# Reading a nanobody interface on ZraR, mutation by mutation

The target is the transcriptional regulatory protein ZraR from Nitrososphaeria, possibly one domain of it: MGNNILIVDDDVGTALFFKICLEDVGHQVTIFNDPGSLLEEFEPGVYDLLITDIRMPRINGFELASRIRIMDSKIRICLATAFEEYYQSIIKSYSDLSFNCIIRKPINKDSFLEIVENRLKQPK

The starting binder is a nanobody: EVQLVESGGGLVQPGGSLRLSCAASGFTFSDYYMGWFRQAPGQEREFVALIYPGGGRTDYSDSAKGRFTISRDNAKNTVYLQMNSLKPEDTGVYFCAAFQLNDGSDYSSLKFYWGQGTQVTVSS

Predicted structure:
């Protein structure tokens, strides 16, 4: 059940937590701590899932997700946030991106894996 | 008192090699994940390499894969980063880090211990 997963989070601790959790169950995880670096290196069709934090310097997760969707129409996207309530209306306004995977921080390993595995079971 | 002390940084020409060391004290070294991170001026601190508590599993950033090797010596409480084929973009301050994922309930429960950093400069 190995999938190629991207994690973009400028908080290195959170990124490592997610990476370790996902690799423990057989996924392959690539971390970018800077969304600009991902945009320079991104290749469409390589990744099954992007997990991106929303609040990041220079390029927030909504903008990153929008740019990635232009490049890869199939990749699944999950947003990670401590502030879901503030972003509910913004998430709705990005309806063409189908933000149906929200990871509310703080989150434990079992809950994180449940959300991600459920998203991976759905079609791209 | 937890202490992480890096050494082995320096000035090296492109294509050269350096070996970083991090001496750890104040905790049960074999129970901890150990990692290397780097930060260039004006940039976010970024993940480079991770080694699991058991020492048999390692992970690398895309930029480090194939060039860098992390290892640990639990008898000496020391983690190493062998850096080969160095490039100017590898320039930065390299930090040693230690953390555990005990009952890992969420990202806010992670406690990272950081070293002071060692400068690596790759320049002709």
């Amino acid at each position: 059940m190995g999938n190629n997963i991207l994690i973009v989070d400028d908080d290195v601790g959170t990124a490592l937590f997610f990476k370790i959790c996902l690799e423990d169950v057989g996924h392959q995880v690539t971390i970018f701590n800077d969304p600009g670096s991902l945009l320079e290196e991104f290749e469409p069709g390589v990744y099954d899932l992007l997990i991106t934090d929303i609040r990041m310097p220079r390029i927030n997760g909504f903008e990153l997700a929008s740019r990635i969707r232009i490049m890869d129409s199939k990749i699944r996207i999950c947003l990670a946030t401590a502030f879901e309530e503030y972003y509910q209306s913004i998430i709705k306004s990005y309806s063409d991106l189908s933000f149906n995977c929200i990871i509310r921080k703080p989150i434990n390993k079992d809950s994180f894996l449940e959300i991600v595995e459920n998203r991976l079971k759905q079609p791209k | 008192e937890v202490q992480l002390v890096e050494s082995g940084g320096g000035l090296v020409q492109p294509g050269g090699s350096l070996r970083l060391s991090c001496a750890a004290s104040g905790f049960t070294f074999s129970d901890y994940y150990m990692g290397w991170f780097r930060q260039a001026p004006g940039q976010e601190r970024e993940f480079v390499a991770l080694i699991y508590p058991g020492g048999g599993r390692t992970d690398y950033s895309d930029s480090a894969k194939g060039r860098f090797t992390i290892s640990r010596d639990n008898a000496k409480n020391t983690v190493y980063l062998q850096m080969n084929s160095l490039k100017p973009e590898d320039t930065g301050v390299y930090f040693c880090a230690a953390f555990q994922l005990n009952d890992g309930s969420d990202y806010s429960s992670l406690k990272f211990y950081w070293g002071q950093g060692t400068q690596v400069t790759v320049s002709s």

The site centers on a target helix bearing Val12, Gly13, Leu16, Phe17 and Ile20, with Glu23 farther along and a loop containing Ile107 and Asn108 nearby. The nanobody meets it with framework residues and all three binding loops, CDR1 to CDR3. Numbering runs sequentially along each chain, without an antibody scheme.

Every structure and every effect on binding here is computed, not measured. Each trial mutates the parent, meaning the best binder so far.

## Trial 1: L101Y, Y107M and F112A

In CDR3, Leu101 rests on target Ile20, Tyr107 grazes target Ile107, and Phe112 covers target Gly13 and Leu16. Would these mutations compromise the binder's hold? Yes, the predicted hold weakens. The variant cannot be placed reliably, and the blame cannot be assigned to any one change.

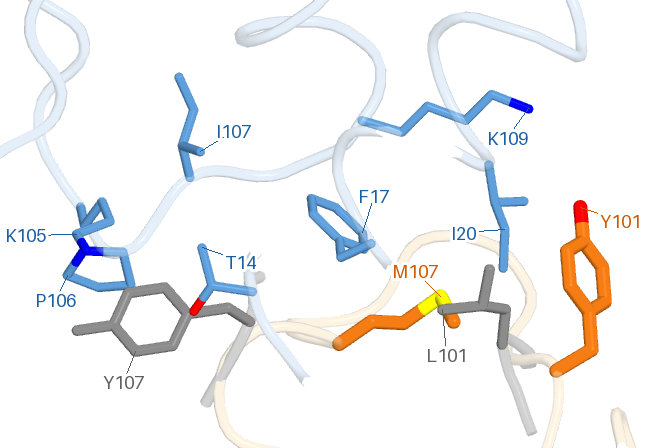
Y107M and L101Y overlaid on the parent's pose near target Phe17, Ile20 and Ile107, with old side chains gray, new ones orange and target residues blue. Throughout, dashed lines are the polar contacts of just the one model drawn; the description keeps to bonds found in a majority of the models.

## Trial 2: L50I

Leu50 in CDR2 leans against target Ile20. Is binding enhanced by its isomer, isoleucine? No, predicted binding is diminished. No dependable pose emerges, but since the two residues have the same size, shape probably matters here.

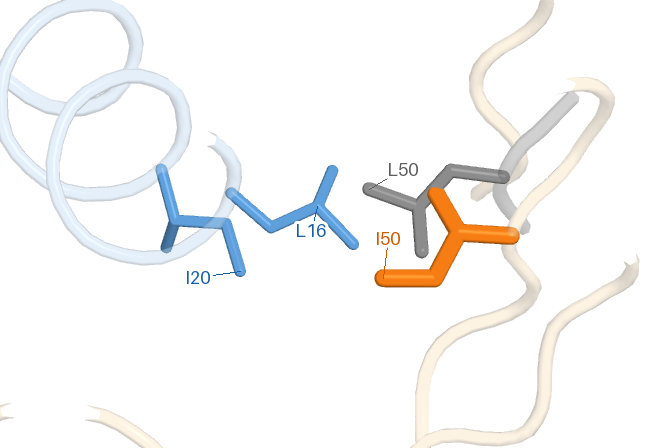
L50I beside target Leu16 and Ile20.

## Trial 3: L110F

Leu110 in CDR3 only brushes target Gly13 and Phe17. Is phenylalanine likely to make the binder stickier? No, it is predicted to be less sticky. Its placement is uncertain; perhaps a rigid ring needs more room than the helix leaves.

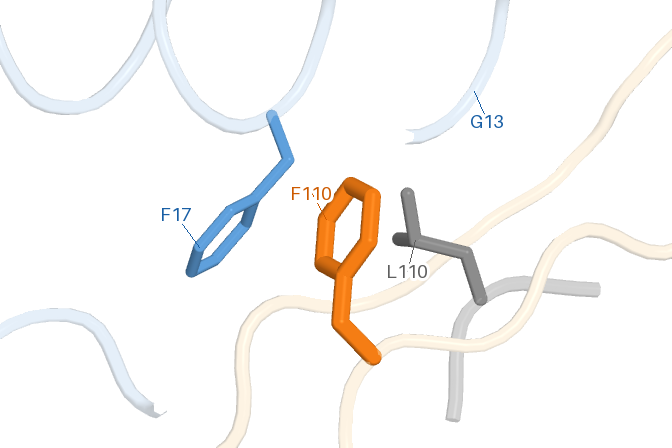
L110F beside target Gly13 and Phe17.

## Trial 4: F99W, D106Y and Y107L

In CDR3, Phe99 lies against target Leu16 and Ile20. Binder Asp106 skims the target loop from Pro106 to Asn108, and binder Tyr107 skims its Ile107. Is the combination enhancing, neutral or detrimental? Strongly detrimental to computed affinity. Two enlarged side chains may crowd the interface, though there is no trustworthy pose to check.

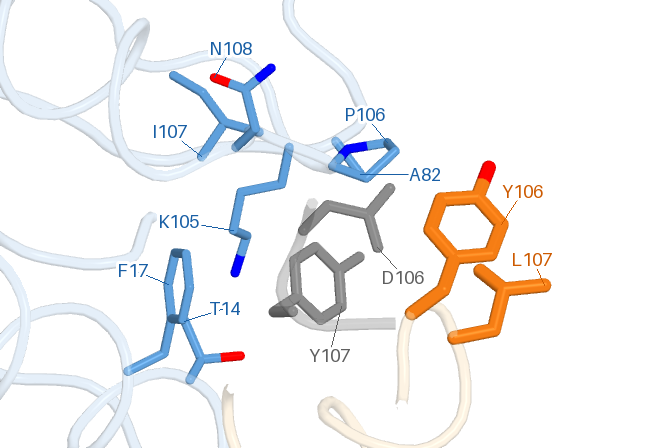
D106Y and Y107L overlaid on the parent's pose near target Phe17, Pro106, Ile107 and Asn108.

## Trial 5: L50M, R57S and D106L

Binder Leu50 contacts target Ile20, binder Arg57 forms a salt bridge with target Glu23, and binder Asp106 lightly meets the target loop. Is it true that replacing them would impair recognition? True, modelled recognition suffers. The pose is unresolved. Serine cannot keep a salt bridge, but either companion mutation could also contribute.

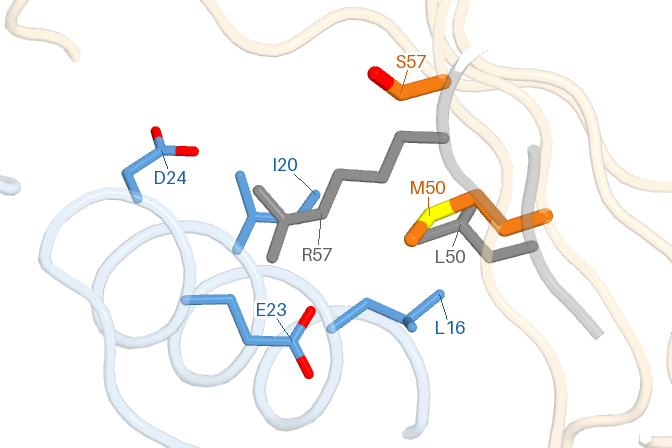
L50M and R57S near target Leu16, Ile20, Glu23 and Asp24.

## Trial 6: L101M, D106T and Y107S

Binder Leu101 sits on target Ile20, while binder Asp106 and Tyr107 hardly engage the target loop. Would these mutations loosen the hold? Unlikely; it is predicted to tighten greatly, and this variant becomes the parent.

Binder Met101 reaches both Phe17 and Ile20 on the helix, and binder Thr106 settles against target Ile107 and Asn108. Binder Ser107 tucks against target Phe17 and Phe18, makes a backbone hydrogen bond to target Thr14, and hydrogen-bonds to the backbone of target Ile107 through both its own backbone and its side chain.

A small residue at binder position 107 plausibly lets the main chains approach closely enough to pair. The mutations arrive together, however, so none earns the credit alone.

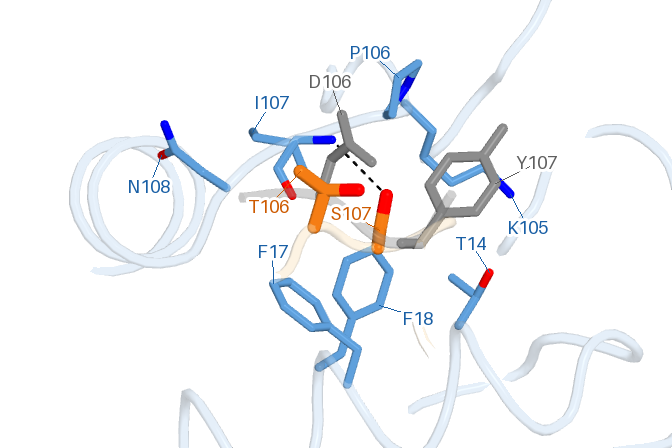
Y107S and D106T among target Thr14, Phe17, Phe18, Ile107 and Asn108.

## Trial 7: S105T

Ser105 in CDR3 makes glancing contact with target Phe17, Asn108 and Lys109. Does threonine enhance binding? No, computed binding declines.

Binder Thr105 now presses on target Phe17, and binder Leu110 on target Gly13, but framework Glu46 and Phe47 lose contact with target Asn33 and Ile31, respectively. The added methyl may shift the nanobody, trading distant contacts for local ones.

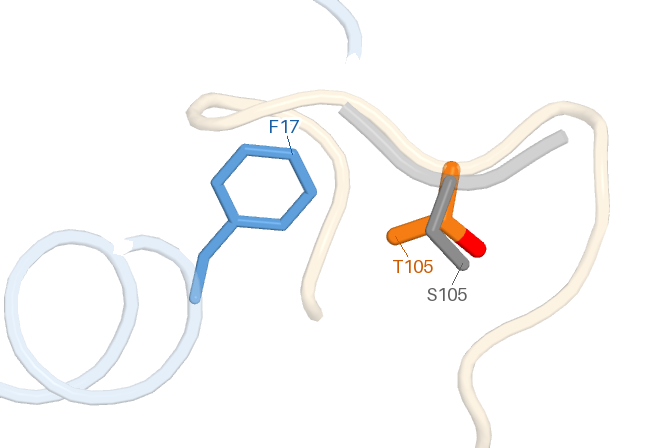
S105T beside target Phe17.

## Trial 8: Y33I

Tyr33 in CDR1 lies against target Ile20. Is isoleucine likely to make the binder stickier? No, it is expected to be far less sticky. No reliable pose results. A broad ring probably covers target Ile20 in a way that a short, branched chain cannot.

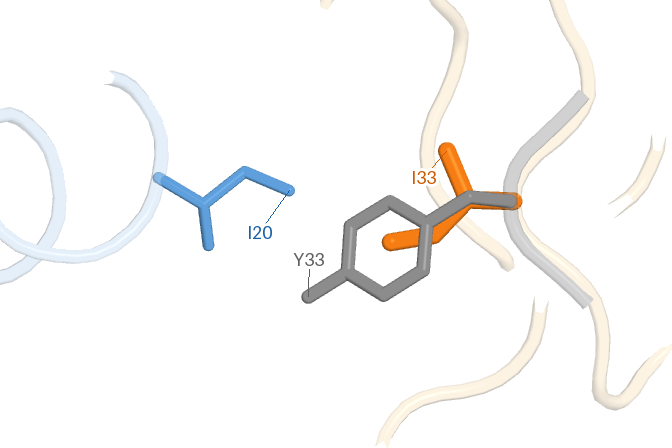
Y33I overlaid on the parent's pose beside target Ile20.

## Trial 9: T106R

Binder Thr106 nestles against target Ile107 and Asn108. Does arginine help, harm or leave affinity alone? It sharply harms predicted affinity.

The arginine only grazes the target loop. Binder Ser108 gains contact with target Phe17 and hydrogen bonds to target Ile107, but the framework loses contacts with target Ile31 and Asn33, including a backbone hydrogen bond. The long, charged side chain seems to force a poorer seating.

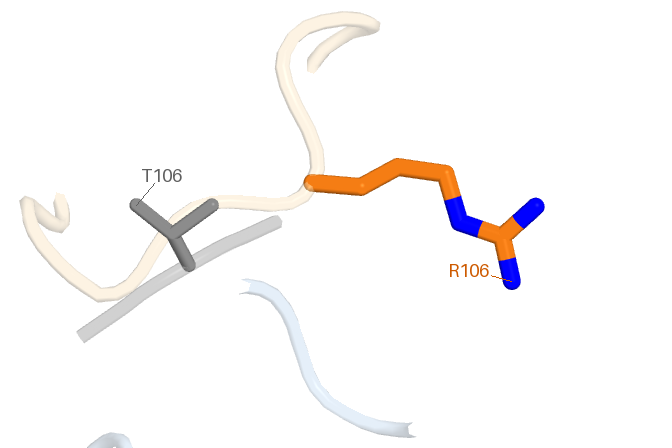
T106R with the parent overlaid on the new pose, and no target residue near enough to draw.

## Trial 10: L50V, Y52F and T106Q

In CDR2, Leu50 touches target Ile20, and Tyr52 skirts target Ile20, Glu23 and Asp24. Binder Thr106 meets the target loop. Would recognition be impaired by these mutations? Yes, severely, in the prediction. With no credible pose, contacts cannot tell us which change matters.

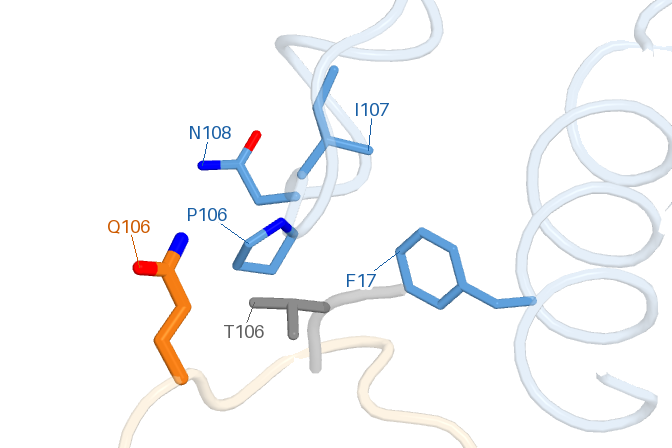
T106Q overlaid on the parent's pose near target Phe17, Pro106, Ile107 and Asn108.

## Trial 11: F112I

Phe112 in CDR3 covers target Gly13 and Leu16. Would isoleucine compromise the hold? Unlikely; the modelled hold tightens, and F112I joins the parent.

Binder Ile112 contacts target Val12 instead, while binder Leu110 picks up target Leu16. Binder Tyr52 gains a hydrogen bond to target Glu23, although framework Glu46 leaves target Asn33. A smaller hydrophobic residue may let its neighbors settle closer to the helix.

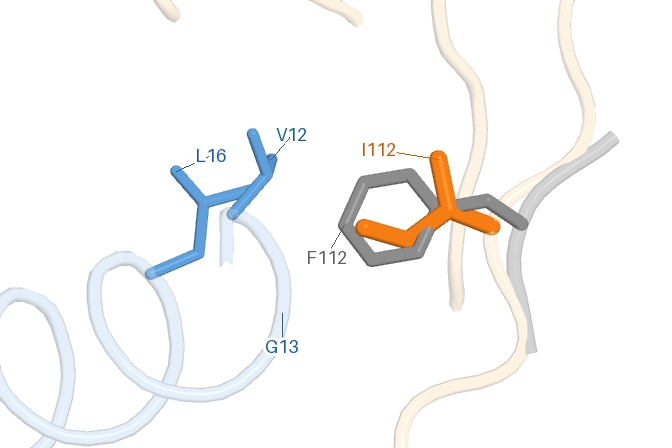
F112I beside target Val12, Gly13 and Leu16.

## Trial 12: T106S

Binder Thr106 still rests on target Ile107 and Asn108. Is binding enhanced by serine? No, it is predicted to diminish. Serine keeps the hydroxyl but only brushes the target loop, suggesting that threonine's methyl supplies useful packing.

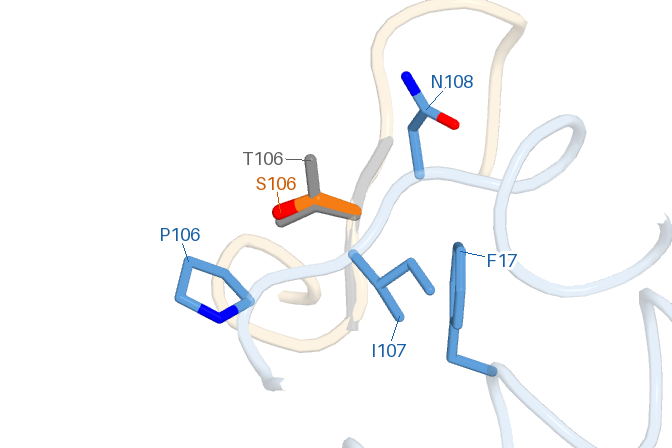
T106S near target Phe17, Pro106, Ile107 and Asn108.

## Trial 13: Y52F, D59L and L110F

Binder Tyr52 contacts target Ile20 and hydrogen-bonds to target Glu23. Binder Asp59 touches target Lys19, close to the like charge of that glutamate. Binder Leu110 spans target Gly13, Leu16 and Phe17. Is this trio likely to make the binder stickier? No, the prediction is much less sticky.

The pose is uncertain. Any relief from charge repulsion is apparently outweighed, perhaps by the missing tyrosine hydroxyl or by L110F, which is unfavorable alone in trial 3.

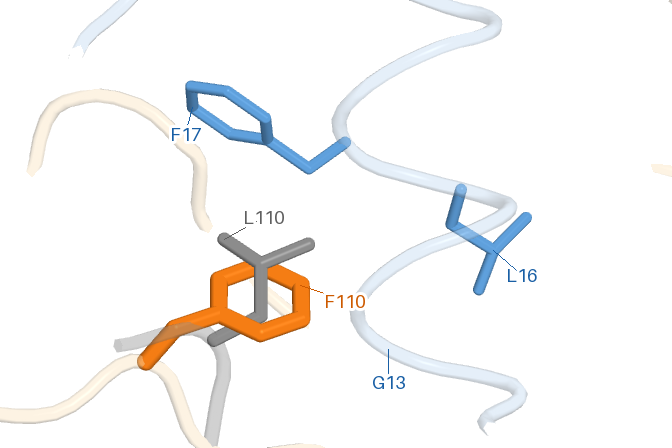
L110F overlaid on the parent's pose beside target Gly13, Leu16 and Phe17.

## Trial 14: Y33L

Binder Tyr33 sits against target Ile20. Is leucine enhancing, neutral or detrimental? Highly detrimental to modelled affinity. As with isoleucine, no convincing pose emerges, which suggests that hydrophobicity alone cannot replace this tyrosine.

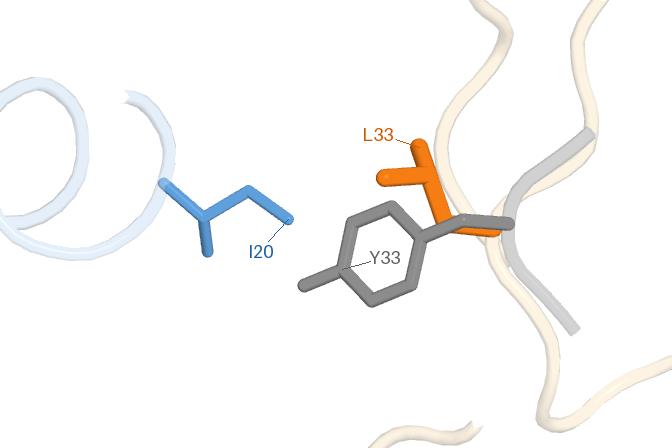
Y33L beside target Ile20.

## Trial 15: M101Y

Binder Met101 bridges target Phe17 and Ile20. Is it true that tyrosine would impair recognition? True, predicted recognition falls steeply. The variant has no dependable placement. A flexible chain probably fits where a bulky ring cannot, consistent with trial 1, which also puts tyrosine here.

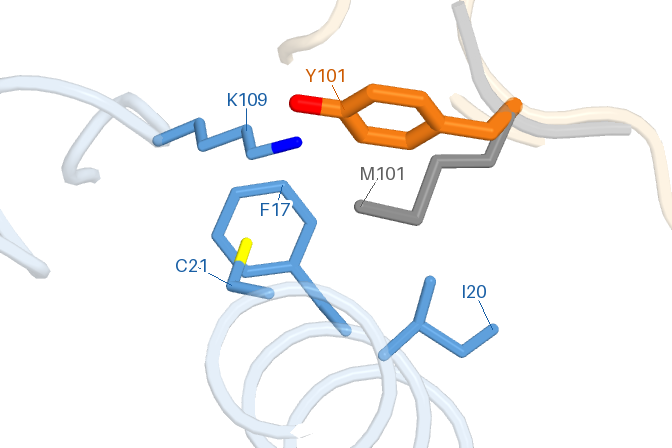
M101Y overlaid on the parent's pose near target Phe17, Ile20, Cys21 and Lys109.

## Trial 16: S105G, S107T and S108N

In CDR3, Ser105 touches target Phe17, Ser107 hydrogen-bonds to target Thr14 and Ile107, and Ser108 grazes target Pro106. Would these mutations compromise the hold? Unlikely; the computed hold stays about the same, and the parent is retained.

Binder Thr107 keeps the bonds to target Ile107 and the contacts with target Phe17 and Phe18, but loses the bond to target Thr14. Binder Gly105 makes lighter contact, while binder Asn108 rests on target Pro106. Gains and losses may cancel.

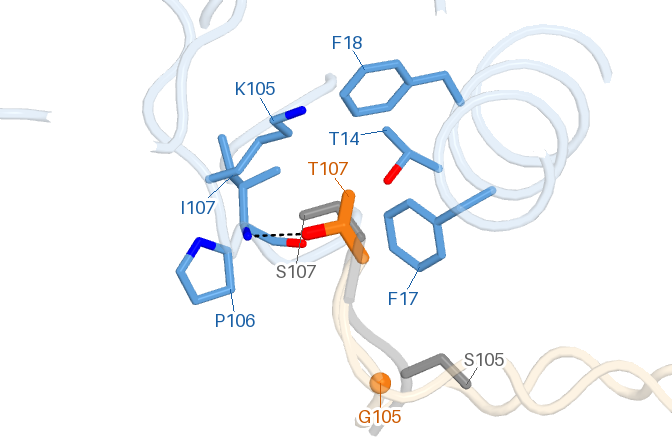
S107T and S105G near target Thr14, Phe17, Phe18 and Ile107.

## The best design: L101M, D106T, Y107S and F112I

The best design comes from trial 11 and is predicted to bind far better than the start, with a confidently modelled interface: EVQLVESGGGLVQPGGSLRLSCAASGFTFSDYYMGWFRQAPGQEREFVALIYPGGGRTDYSDSAKGRFTISRDNAKNTVYLQMNSLKPEDTGVYFCAAFQMNDGSTSSSLKIYWGQGTQVTVSS

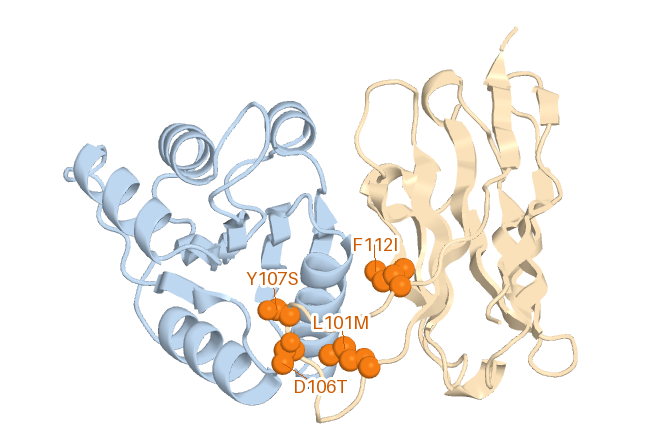
The final complex, with the target pale blue, the binder pale orange, and L101M, D106T, Y107S and F112I as orange spheres.

## What this target wants

The predictions favor a closely fitted hydrophobic cover for the target helix. Binder Tyr33, Leu50, Tyr52, Phe99 and Met101 surround target Ile20, with a preference for a ring at binder position 33, leucine at 50 and a flexible chain at 101. Binder Leu110 and Ile112, each favored over phenylalanine, join framework Phe37, Phe47 and Trp114 around target Val12 and Leu16.

At the target loop, they favor compact polar residues: threonine at binder position 106, and serine or perhaps threonine at 107, pairing with the backbone of target Ile107. Binder Arg57 and Tyr52 offer target Glu23 a salt bridge and a hydrogen bond, though neither is tested alone.

They disfavor aromatic bulk at binder positions 101 and 110, branched aliphatic replacements for binder Tyr33, and local gains that cost the framework its contacts near target Asn33 and Ile31.